Target, a PepSY domain-containing protein from Rhodobacterales: MKPLIPVLVLALGPVGPALAQDAARPLSAIIADLEAQGYRIADIDVDRASIDVDATAPDGRRVDLRVDSGSGAILAETRDD

Starting antibody Fv, heavy and light chains: VH: EVKLHQSGAELVNPGASVKISCKAPGYTANFFYLEWVKQRPGHGLEWIGEIFLLLGKTNYNEKFKDKATFTADTSSNTAYMQLSSLTSDDSAVYYCAKSDRMYWGQGTTVTVSS VL: DIELTQSPSSMYASLGERVTITCKASQDINDNLNWFQQKPGKSPKTLIYHASKLEDGVPSRFSGSGSGQDYSLIISSLEFEDMGIYYCLQGFKIPFTFGGGTKLELK

A model of the two together, with the target as the first chain:
Amino acid sequence: MKPLIPVLVLALGPVGPALAQDAARPLSAIIADLEAQGYRIADIDVDRASIDVDATAPDGRRVDLRVDSGSGAILAETRDD
Amino acid sequence: EVKLHQSGAELVNPGASVKISCKAPGYTANFFYLEWVKQRPGHGLEWIGEIFLLLGKTNYNEKFKDKATFTADTSSNTAYMQLSSLTSDDSAVYYCAKSDRMYWGQGTTVTVSS
Amino acid sequence: DIELTQSPSSMYASLGERVTITCKASQDINDNLNWFQQKPGKSPKTLIYHASKLEDGVPSRFSGSGSGQDYSLIISSLEFEDMGIYYCLQGFKIPFTFGGGTKLELK
Repeated sequence: MKPLIPVLVLALGPVGPALAQDAARPLSAIIADLEAQGYRIADIDVDRASIDVDATAPDGRRVDLRVDSGSGAILAETRDD
Repeated sequence: EVKLHQSGAELVNPGASVKISCKAPGYTANFFYLEWVKQRPGHGLEWIGEIFLLLGKTNYNEKFKDKATFTADTSSNTAYMQLSSLTSDDSAVYYCAKSDRMYWGQGTTVTVSS
Repeated sequence: DIELTQSPSSMYASLGERVTITCKASQDINDNLNWFQQKPGKSPKTLIYHASKLEDGVPSRFSGSGSGQDYSLIISSLEFEDMGIYYCLQGFKIPFTFGGGTKLELK
């Protein structure tokens, strides 16, 4: 885990004035991260506050994910079997 | 309810290439895998590979990695499969299908002349 | 690669008969199995997804069962429009693979 201060400096450095109002991650980046974690996405429903994802988890279980639309954090994982 | 529309039949010479399109005009989001499948009489059905439309992420069946190339145009919700160095073994019906429930396109017949 | 062994390869059945088609996977596929029907000159039509879930618009006489490596498609009472070729497909692990098909003909 990297030190907090160097990570904060890097995060602020590349951000220009045009991006300051929406620090939220792009949807495509959030989805790419889910796929990189081993989820196989079957369907997505986007709401202003959250993203509902039907996926197969890395262990092969079918799941519904509730994902924060700003940060991309997985808020809940519910088995859909 | 999902409508996939594939490009029309192709009659091509050996050694040539062909590019098949698969358009999803009923979709406004491209958050799914599109599967490509080959069907020949007497050879059953074969999975060629897939592309995740939003990301352009591809997975190929090893058997087809030197035969097929997948691309996508997200602005038109259209996926493409190019088949290269065509031989008579490439004569088949090719399907695209939306994963994971498999909603199938109408198929594209490719005939490699002799 | 995961092999799907589908049985029988062909069969004749009478109207109203109960028909069972089986699909055996070479390893556990965690219910990642689809069943689809194909009629001559037509594209495939999905009947069952996730081993046992009935696709919208598919008649309730169709059902799927099984788990692990052993799966079945059941037609409780055969209708004339059910003639065609039936396939299983595993979507658990790439490369995705198909069963060999079952040709169902009217007796």

The site combined a target helix bearing Leu27, Ile31 and Glu35, a strand from Arg40 to Ile44, and the region around Gly60 and Arg62. Heavy Phe31, Phe52, Leu54 and Leu55 covered its nonpolar patch. Heavy Tyr33 and Lys57 met target Glu35, heavy Glu35 and Glu50 paired with target Arg40, and the light chain faced Gly60 and Arg62. Numbering runs sequentially along each chain.

All structures and binding effects were computed, and none has been tested by experiment. Each variant was built on and compared with the incumbent, the best design to that point.

## Variant 1

Heavy Y33E + light D31E gave a large predicted loss. Heavy Tyr33 had hydrogen-bonded to target Glu35 and rested against Arg40, while light Asp31 only grazed target Arg62. The variant could not be placed reliably. Losing the ring and bringing a negative charge near target Glu35 seemed the likelier cause.

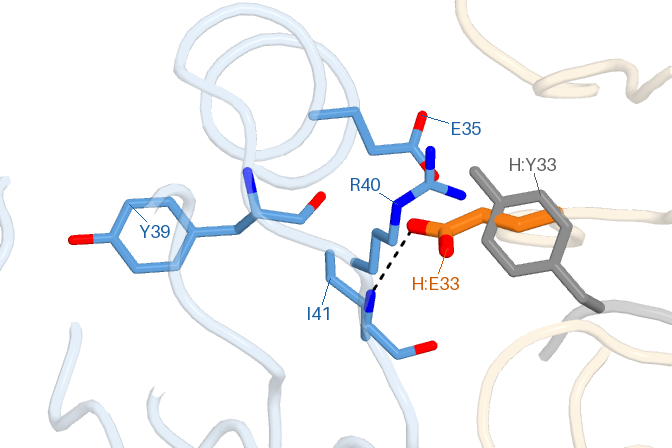
Heavy Y33E beside target Glu35 and Arg40, with the old side chain gray, the new one orange and target residues blue. Here and below, any dashes link polar atoms that lie close in one sampled model; the text follows the consensus of the predictions, so the two can differ.

## Variant 2

Heavy Y33W + heavy K57Y was predicted to weaken binding greatly. Trp33 preserved the tyrosine's contacts, including the hydrogen bond, but Tyr57 traded a salt bridge with target Glu35 for a faint touch on Ala32. The missing charge pair may explain the loss, though the bulkier tryptophan could have contributed.

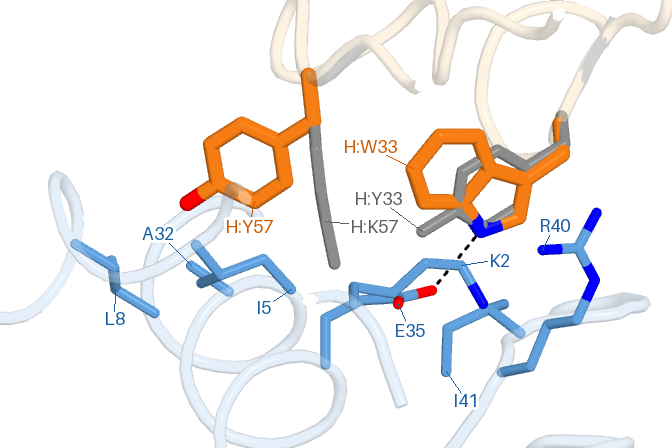
Heavy Y33W + K57Y near target Ala32, Glu35 and Arg40, with the old binder laid onto the new pose.

## Variant 3

Heavy F31W + heavy Y33F was predicted to be very harmful. Phe31 had nestled against target Leu27, Ile31 and Ile44, and Tyr33 had bonded to target Glu35. No dependable pose emerged, so crowding by tryptophan and removal of the tyrosine hydroxyl both remained possible causes.

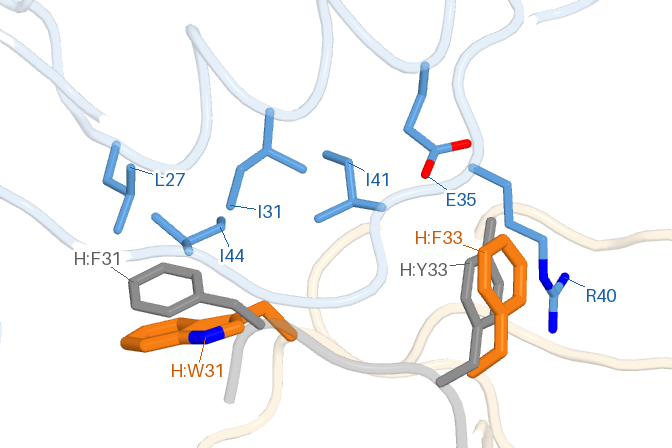
Heavy F31W + Y33F among target Leu27, Ile31, Glu35 and Ile44.

## Variant 4

Heavy L55I + light F92W produced a predicted gain and became the incumbent. Ile55 kept the leucine's contacts with target Ala32 and Glu35 and also reached Ser28 and Ile31, while light Trp92 still lay against target Gly60. Heavy Leu54 picked up target Leu27, although hydrogen bonds to Arg40 and Arg62 lapsed. Broader coverage of the helix may have helped, but neither replacement was tested alone.

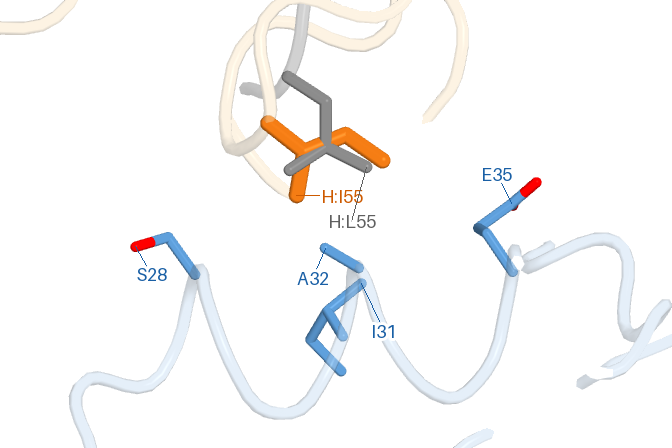
Heavy L55I against target Ser28, Ile31, Ala32 and Glu35.

## Variant 5

Heavy Y33N + light K53R was predicted to destabilize the complex severely, and the binder's position became uncertain. Light Lys53 had hydrogen-bonded to the backbone of target Asp81, and arginine kept its charge. Asparagine was the more drastic change, probably too short to span target Glu35 and Arg40 as the tyrosine had.

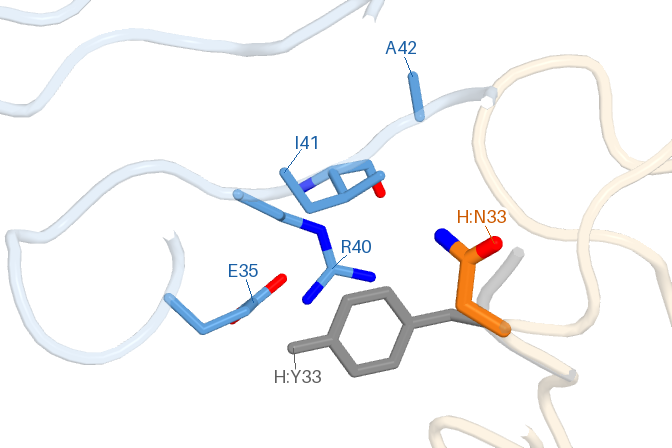
Heavy Y33N near target Glu35 and Arg40, with the variant laid onto the earlier pose.

## Variant 6

Heavy L54I + light F96K left predicted binding about unchanged, and the incumbent stayed. Heavy Ile54 held target Ser28 and Ile31 but lost Leu27. Light Lys96 put a positive charge near target Arg40, where a ring had rested. The contacts did not explain why this cost so little.

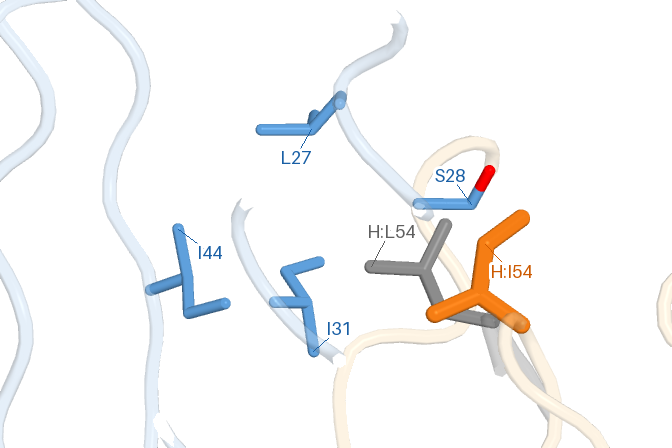
Heavy L54I beside target Leu27, Ser28 and Ile31.

## Variant 7

Heavy Y33F + heavy I55L brought a large predicted loss, with no trustworthy pose. Leucine had already occupied heavy position 55 in the starting complex, so suspicion fell on Phe33, which lacked the hydroxyl that had bonded to target Glu35.

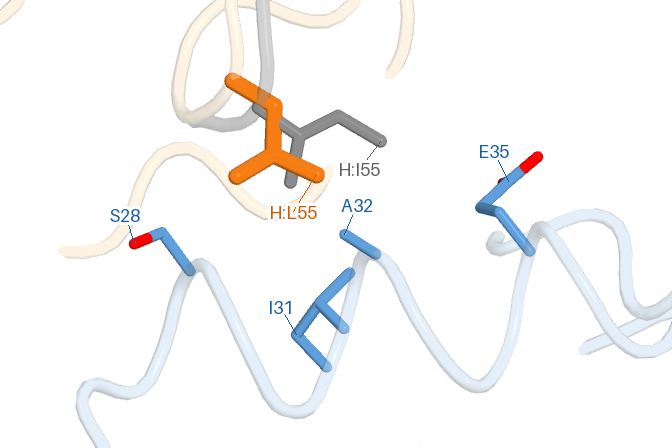
Heavy I55L near target Ile31, Ala32 and Glu35, with the variant laid onto the earlier pose.

## Variant 8

Heavy L54F + heavy I55L was predicted to be harmless but was not adopted. Phe54 matched the leucine's contacts with target Leu27, Ser28 and Ile31. Leu55 let go of target Ala32 and Glu35, while heavy Phe31 regained target Ile31. This tolerance of Leu55 further implicated the missing hydroxyl in the previous variant.

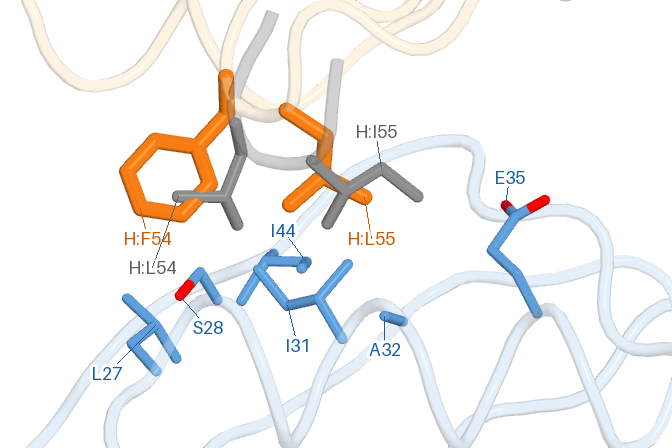
Heavy L54F + I55L along target Leu27, Ser28, Ile31 and Ala32.

## Variant 9

Heavy L54Y + light N30Y was predicted to be neutral, leaving the incumbent in place. Heavy Tyr54 covered the same helix residues as leucine, and light Tyr30 settled against target Gly60, which asparagine had only brushed. The pose shifted and heavy Ile55 lost target Ala32 and Glu35, perhaps offsetting any benefit.

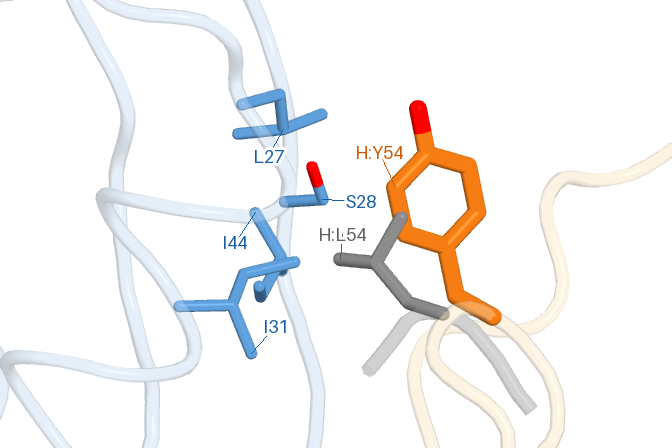
Heavy L54Y beside target Leu27, Ser28 and Ile31.

## Variant 10

Heavy F31K + heavy L54W was predicted to weaken binding. Lys31 formed a backbone hydrogen bond with target Ile44 but gave up the ring's packing against Leu27, Ile44 and Val46. Trp54 touched target Leu27 and Val46, leaving Ser28 and Ile31. Heavy Tyr33 and Ile55 also lost packing on the helix, and new contacts with target Ala42 and Asp43 apparently did not compensate.

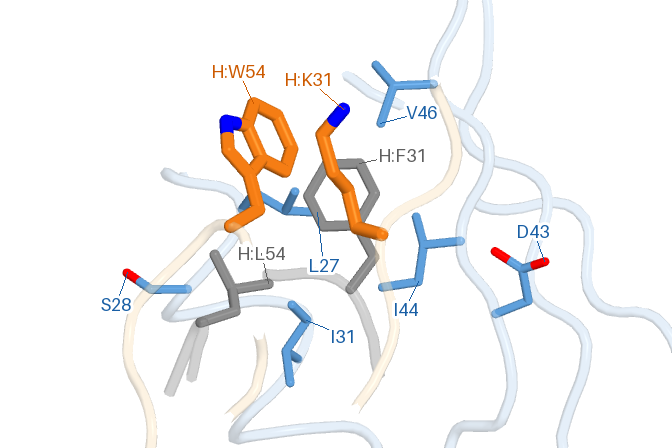
Heavy F31K + L54W near target Leu27, Ile31, Ile44 and Val46.

## Variant 11

Heavy A29V + light S52D was predicted to strengthen binding, and both replacements were carried forward. Neither position made steady contact with the target before or after, and heavy Phe31 and Ile55 lost some packing. The contacts left the gain unexplained, though an effect on loop shape was conceivable.

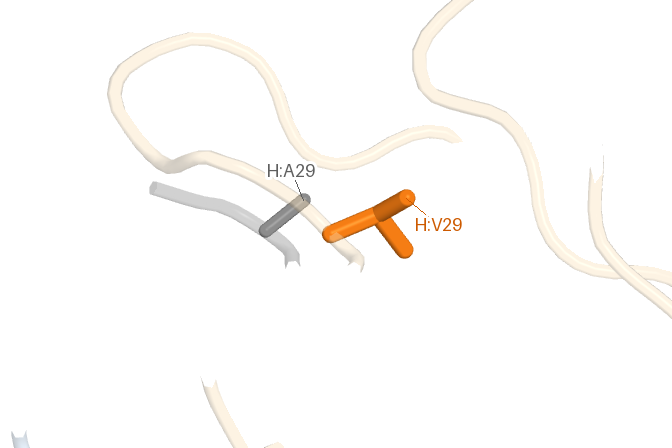
Heavy A29V, with no target residue close enough to be drawn.

## Variant 12

Heavy L54N + light N32Y was predicted to be severely harmful, and no reliable complex was modeled. Heavy Leu54 had covered target Leu27, Ser28 and Ile31, a surface poorly suited to a small polar amide. Light Asn32 had hydrogen-bonded to target Arg62, where tyrosine might not fit. Either replacement could have been responsible.

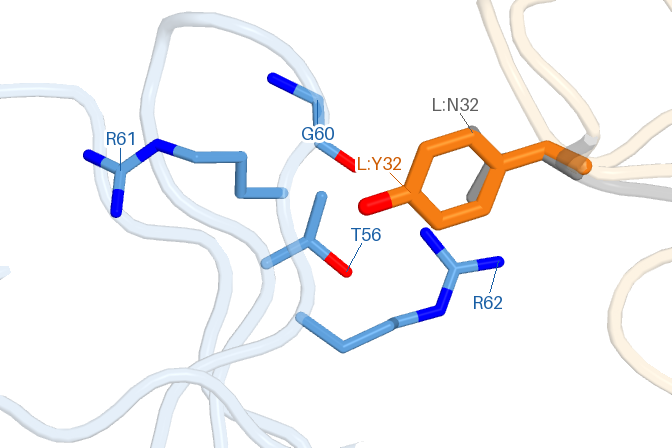
Light N32Y near target Gly60 and Arg62, with the variant laid onto the earlier pose.

## Variant 13

Heavy I55N + light D52S resulted in a large predicted loss. Heavy Ile55 had lain across target Ile31, Ala32 and Glu35, whereas asparagine merely skimmed Ser28. Light position 52 remained out of steady contact. Lost nonpolar packing was the visible explanation, but the reversion to serine also undid part of an earlier successful pair.

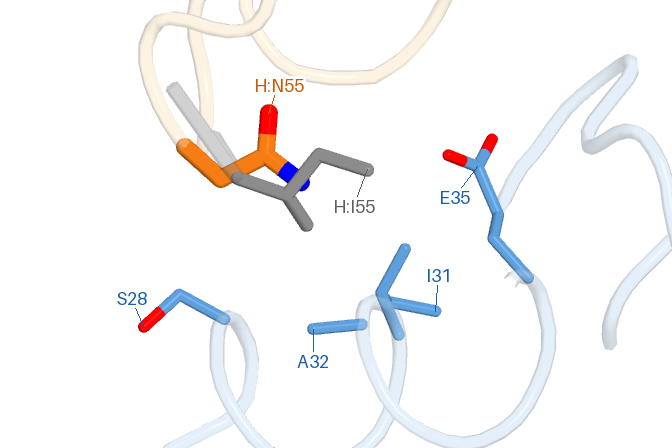
Heavy I55N beside target Ser28, Ile31, Ala32 and Glu35.

## Variant 14

Heavy F52W + light D31Y was predicted to destabilize the complex greatly. Heavy Trp52 met target Ile31, Ile41 and Ile44 as phenylalanine had, but heavy Leu54 lost Ile31, and heavy Ile55 lost Ala32 and Glu35. The larger ring may have displaced its neighbors, outweighing new hydrogen bonds elsewhere. Light Tyr31 also lacked the aspartate's marginal contact and charge complementarity with target Arg62.

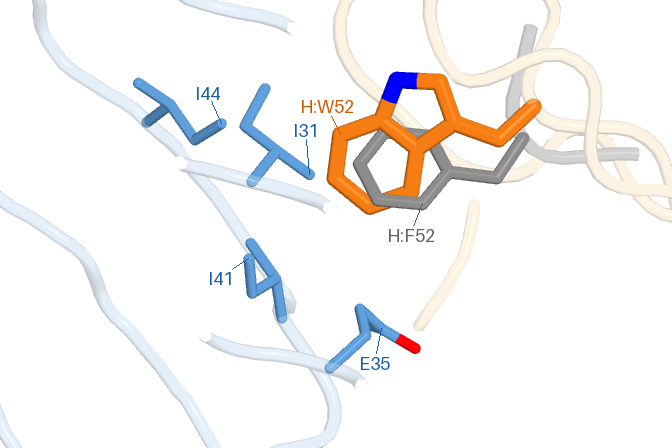
Heavy F52W among target Ile31, Ile41 and Ile44.

## Variant 15

Heavy L53P + light N30H was predicted to stabilize the complex and became the incumbent. Light His30 hydrogen-bonded to the backbone of target Asp59, which asparagine had scarcely reached. Heavy position 53 made no steady contact in either form, yet heavy Phe31 recovered target Ile44 and heavy Ile55 recovered Ser28. The new bond, a loop stiffened by proline, or both may have helped.

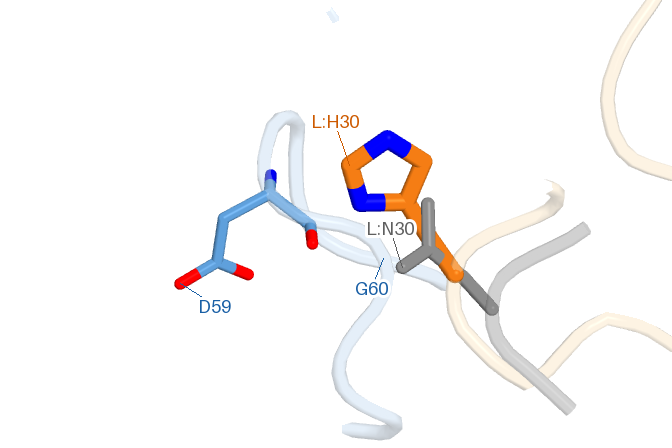
Light N30H beside target Asp59 and Gly60.

## Variant 16

Heavy Y33E + light F96D led to a large predicted loss. Both original rings had rested against target Arg40, and without them the pose was indeterminate. Acids might seem good partners for arginine, but heavy Glu35 and Glu50 already served that role, and more negative charge probably repelled them and target Glu35.

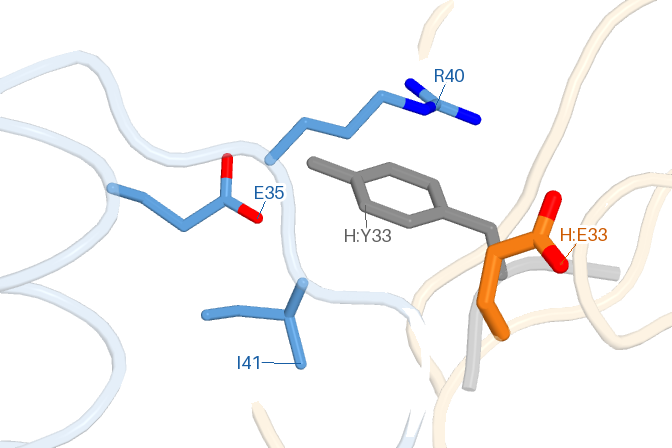
Heavy Y33E near target Glu35 and Arg40, with the variant laid onto the earlier pose.

## Variant 17

Heavy Y33L + heavy I55P was predicted to weaken binding sharply. Leu33 left target Glu35 and Arg40 for packing and a backbone hydrogen bond at Ala42, while Pro55 retained only target Ile31. Heavy Phe31 and Phe32 made new contacts along the target strand, which apparently could not replace the hold on the helix.

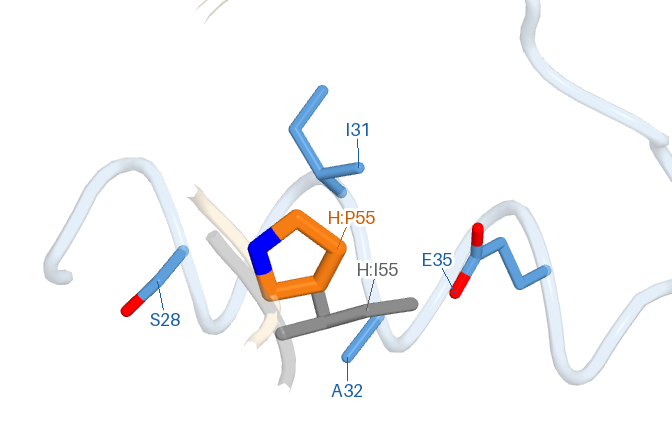
Heavy I55P beside target Ser28, Ile31, Ala32 and Glu35.

## Variant 18

Heavy L34I + light H30Y made no appreciable predicted difference and was not kept. Heavy position 34 stayed out of steady contact. Light Tyr30 exchanged the histidine's bond to target Asp59 for one from its own backbone to target Arg62, and heavy Phe52 gained contact with target Glu35, seemingly an even trade.

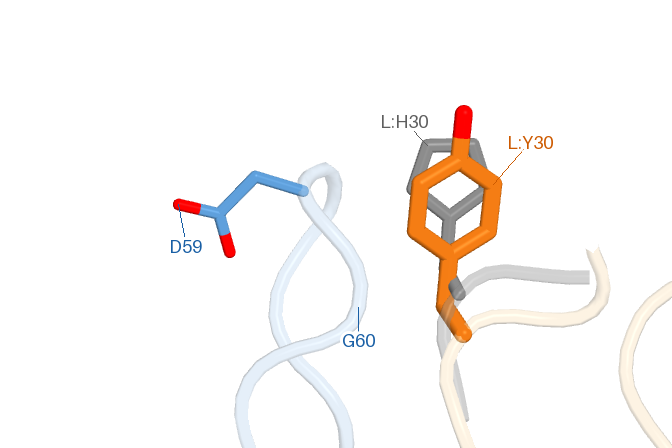
Light H30Y near target Asp59 and Gly60.

## The resulting design

The best design was variant 15, carrying heavy A29V + L53P + L55I and light N30H + S52D + F92W. It showed a large predicted gain over the start and had a confidently modeled interface.

Final sequences: VH: EVKLHQSGAELVNPGASVKISCKAPGYTVNFFYLEWVKQRPGHGLEWIGEIFPLIGKTNYNEKFKDKATFTADTSSNTAYMQLSSLTSDDSAVYYCAKSDRMYWGQGTTVTVSS VL: DIELTQSPSSMYASLGERVTITCKASQDIHDNLNWFQQKPGKSPKTLIYHADKLEDGVPSRFSGSGSGQDYSLIISSLEFEDMGIYYCLQGWKIPFTFGGGTKLELK

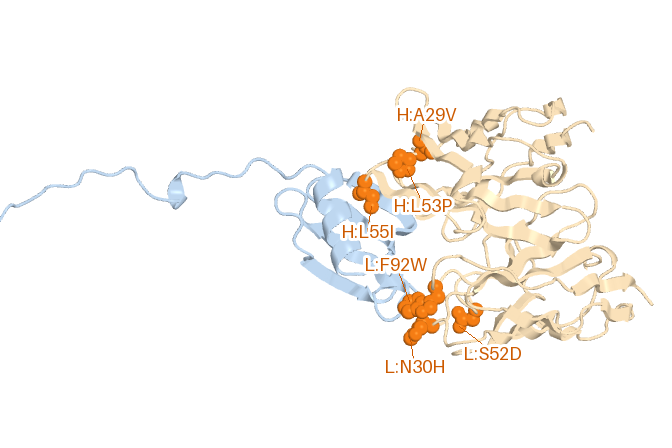
The final complex, with the target pale blue, the binder pale orange and side chains that differ from the start as orange spheres.

## What this target wants

The predictions favored tyrosine at heavy 33, bonding to target Glu35 and lying against Arg40. Every variant that replaced it fared far worse, although each carried a second replacement. The best model also retained heavy Lys57 opposite target Glu35, heavy Glu35 and Glu50 around target Arg40, and heavy Asp100 paired with target Arg62.

Over target Leu27, Ile31, Ile41 and Ile44, the models preferred phenylalanine at heavy 31 and 52. Along the helix, heavy 54 accepted leucine, isoleucine, phenylalanine or tyrosine, and heavy 55 accepted isoleucine or leucine. Near target Asp59 and Gly60, histidine or tyrosine suited light 30, and the best design had tryptophan at light 92.

With the caveat that all replacements came in pairs, the predictions argued against tryptophan at heavy 31, 52 or 54, lysine at heavy 31, asparagine at heavy 54 or 55, proline at heavy 55, and additional acids around target Glu35 and Arg40.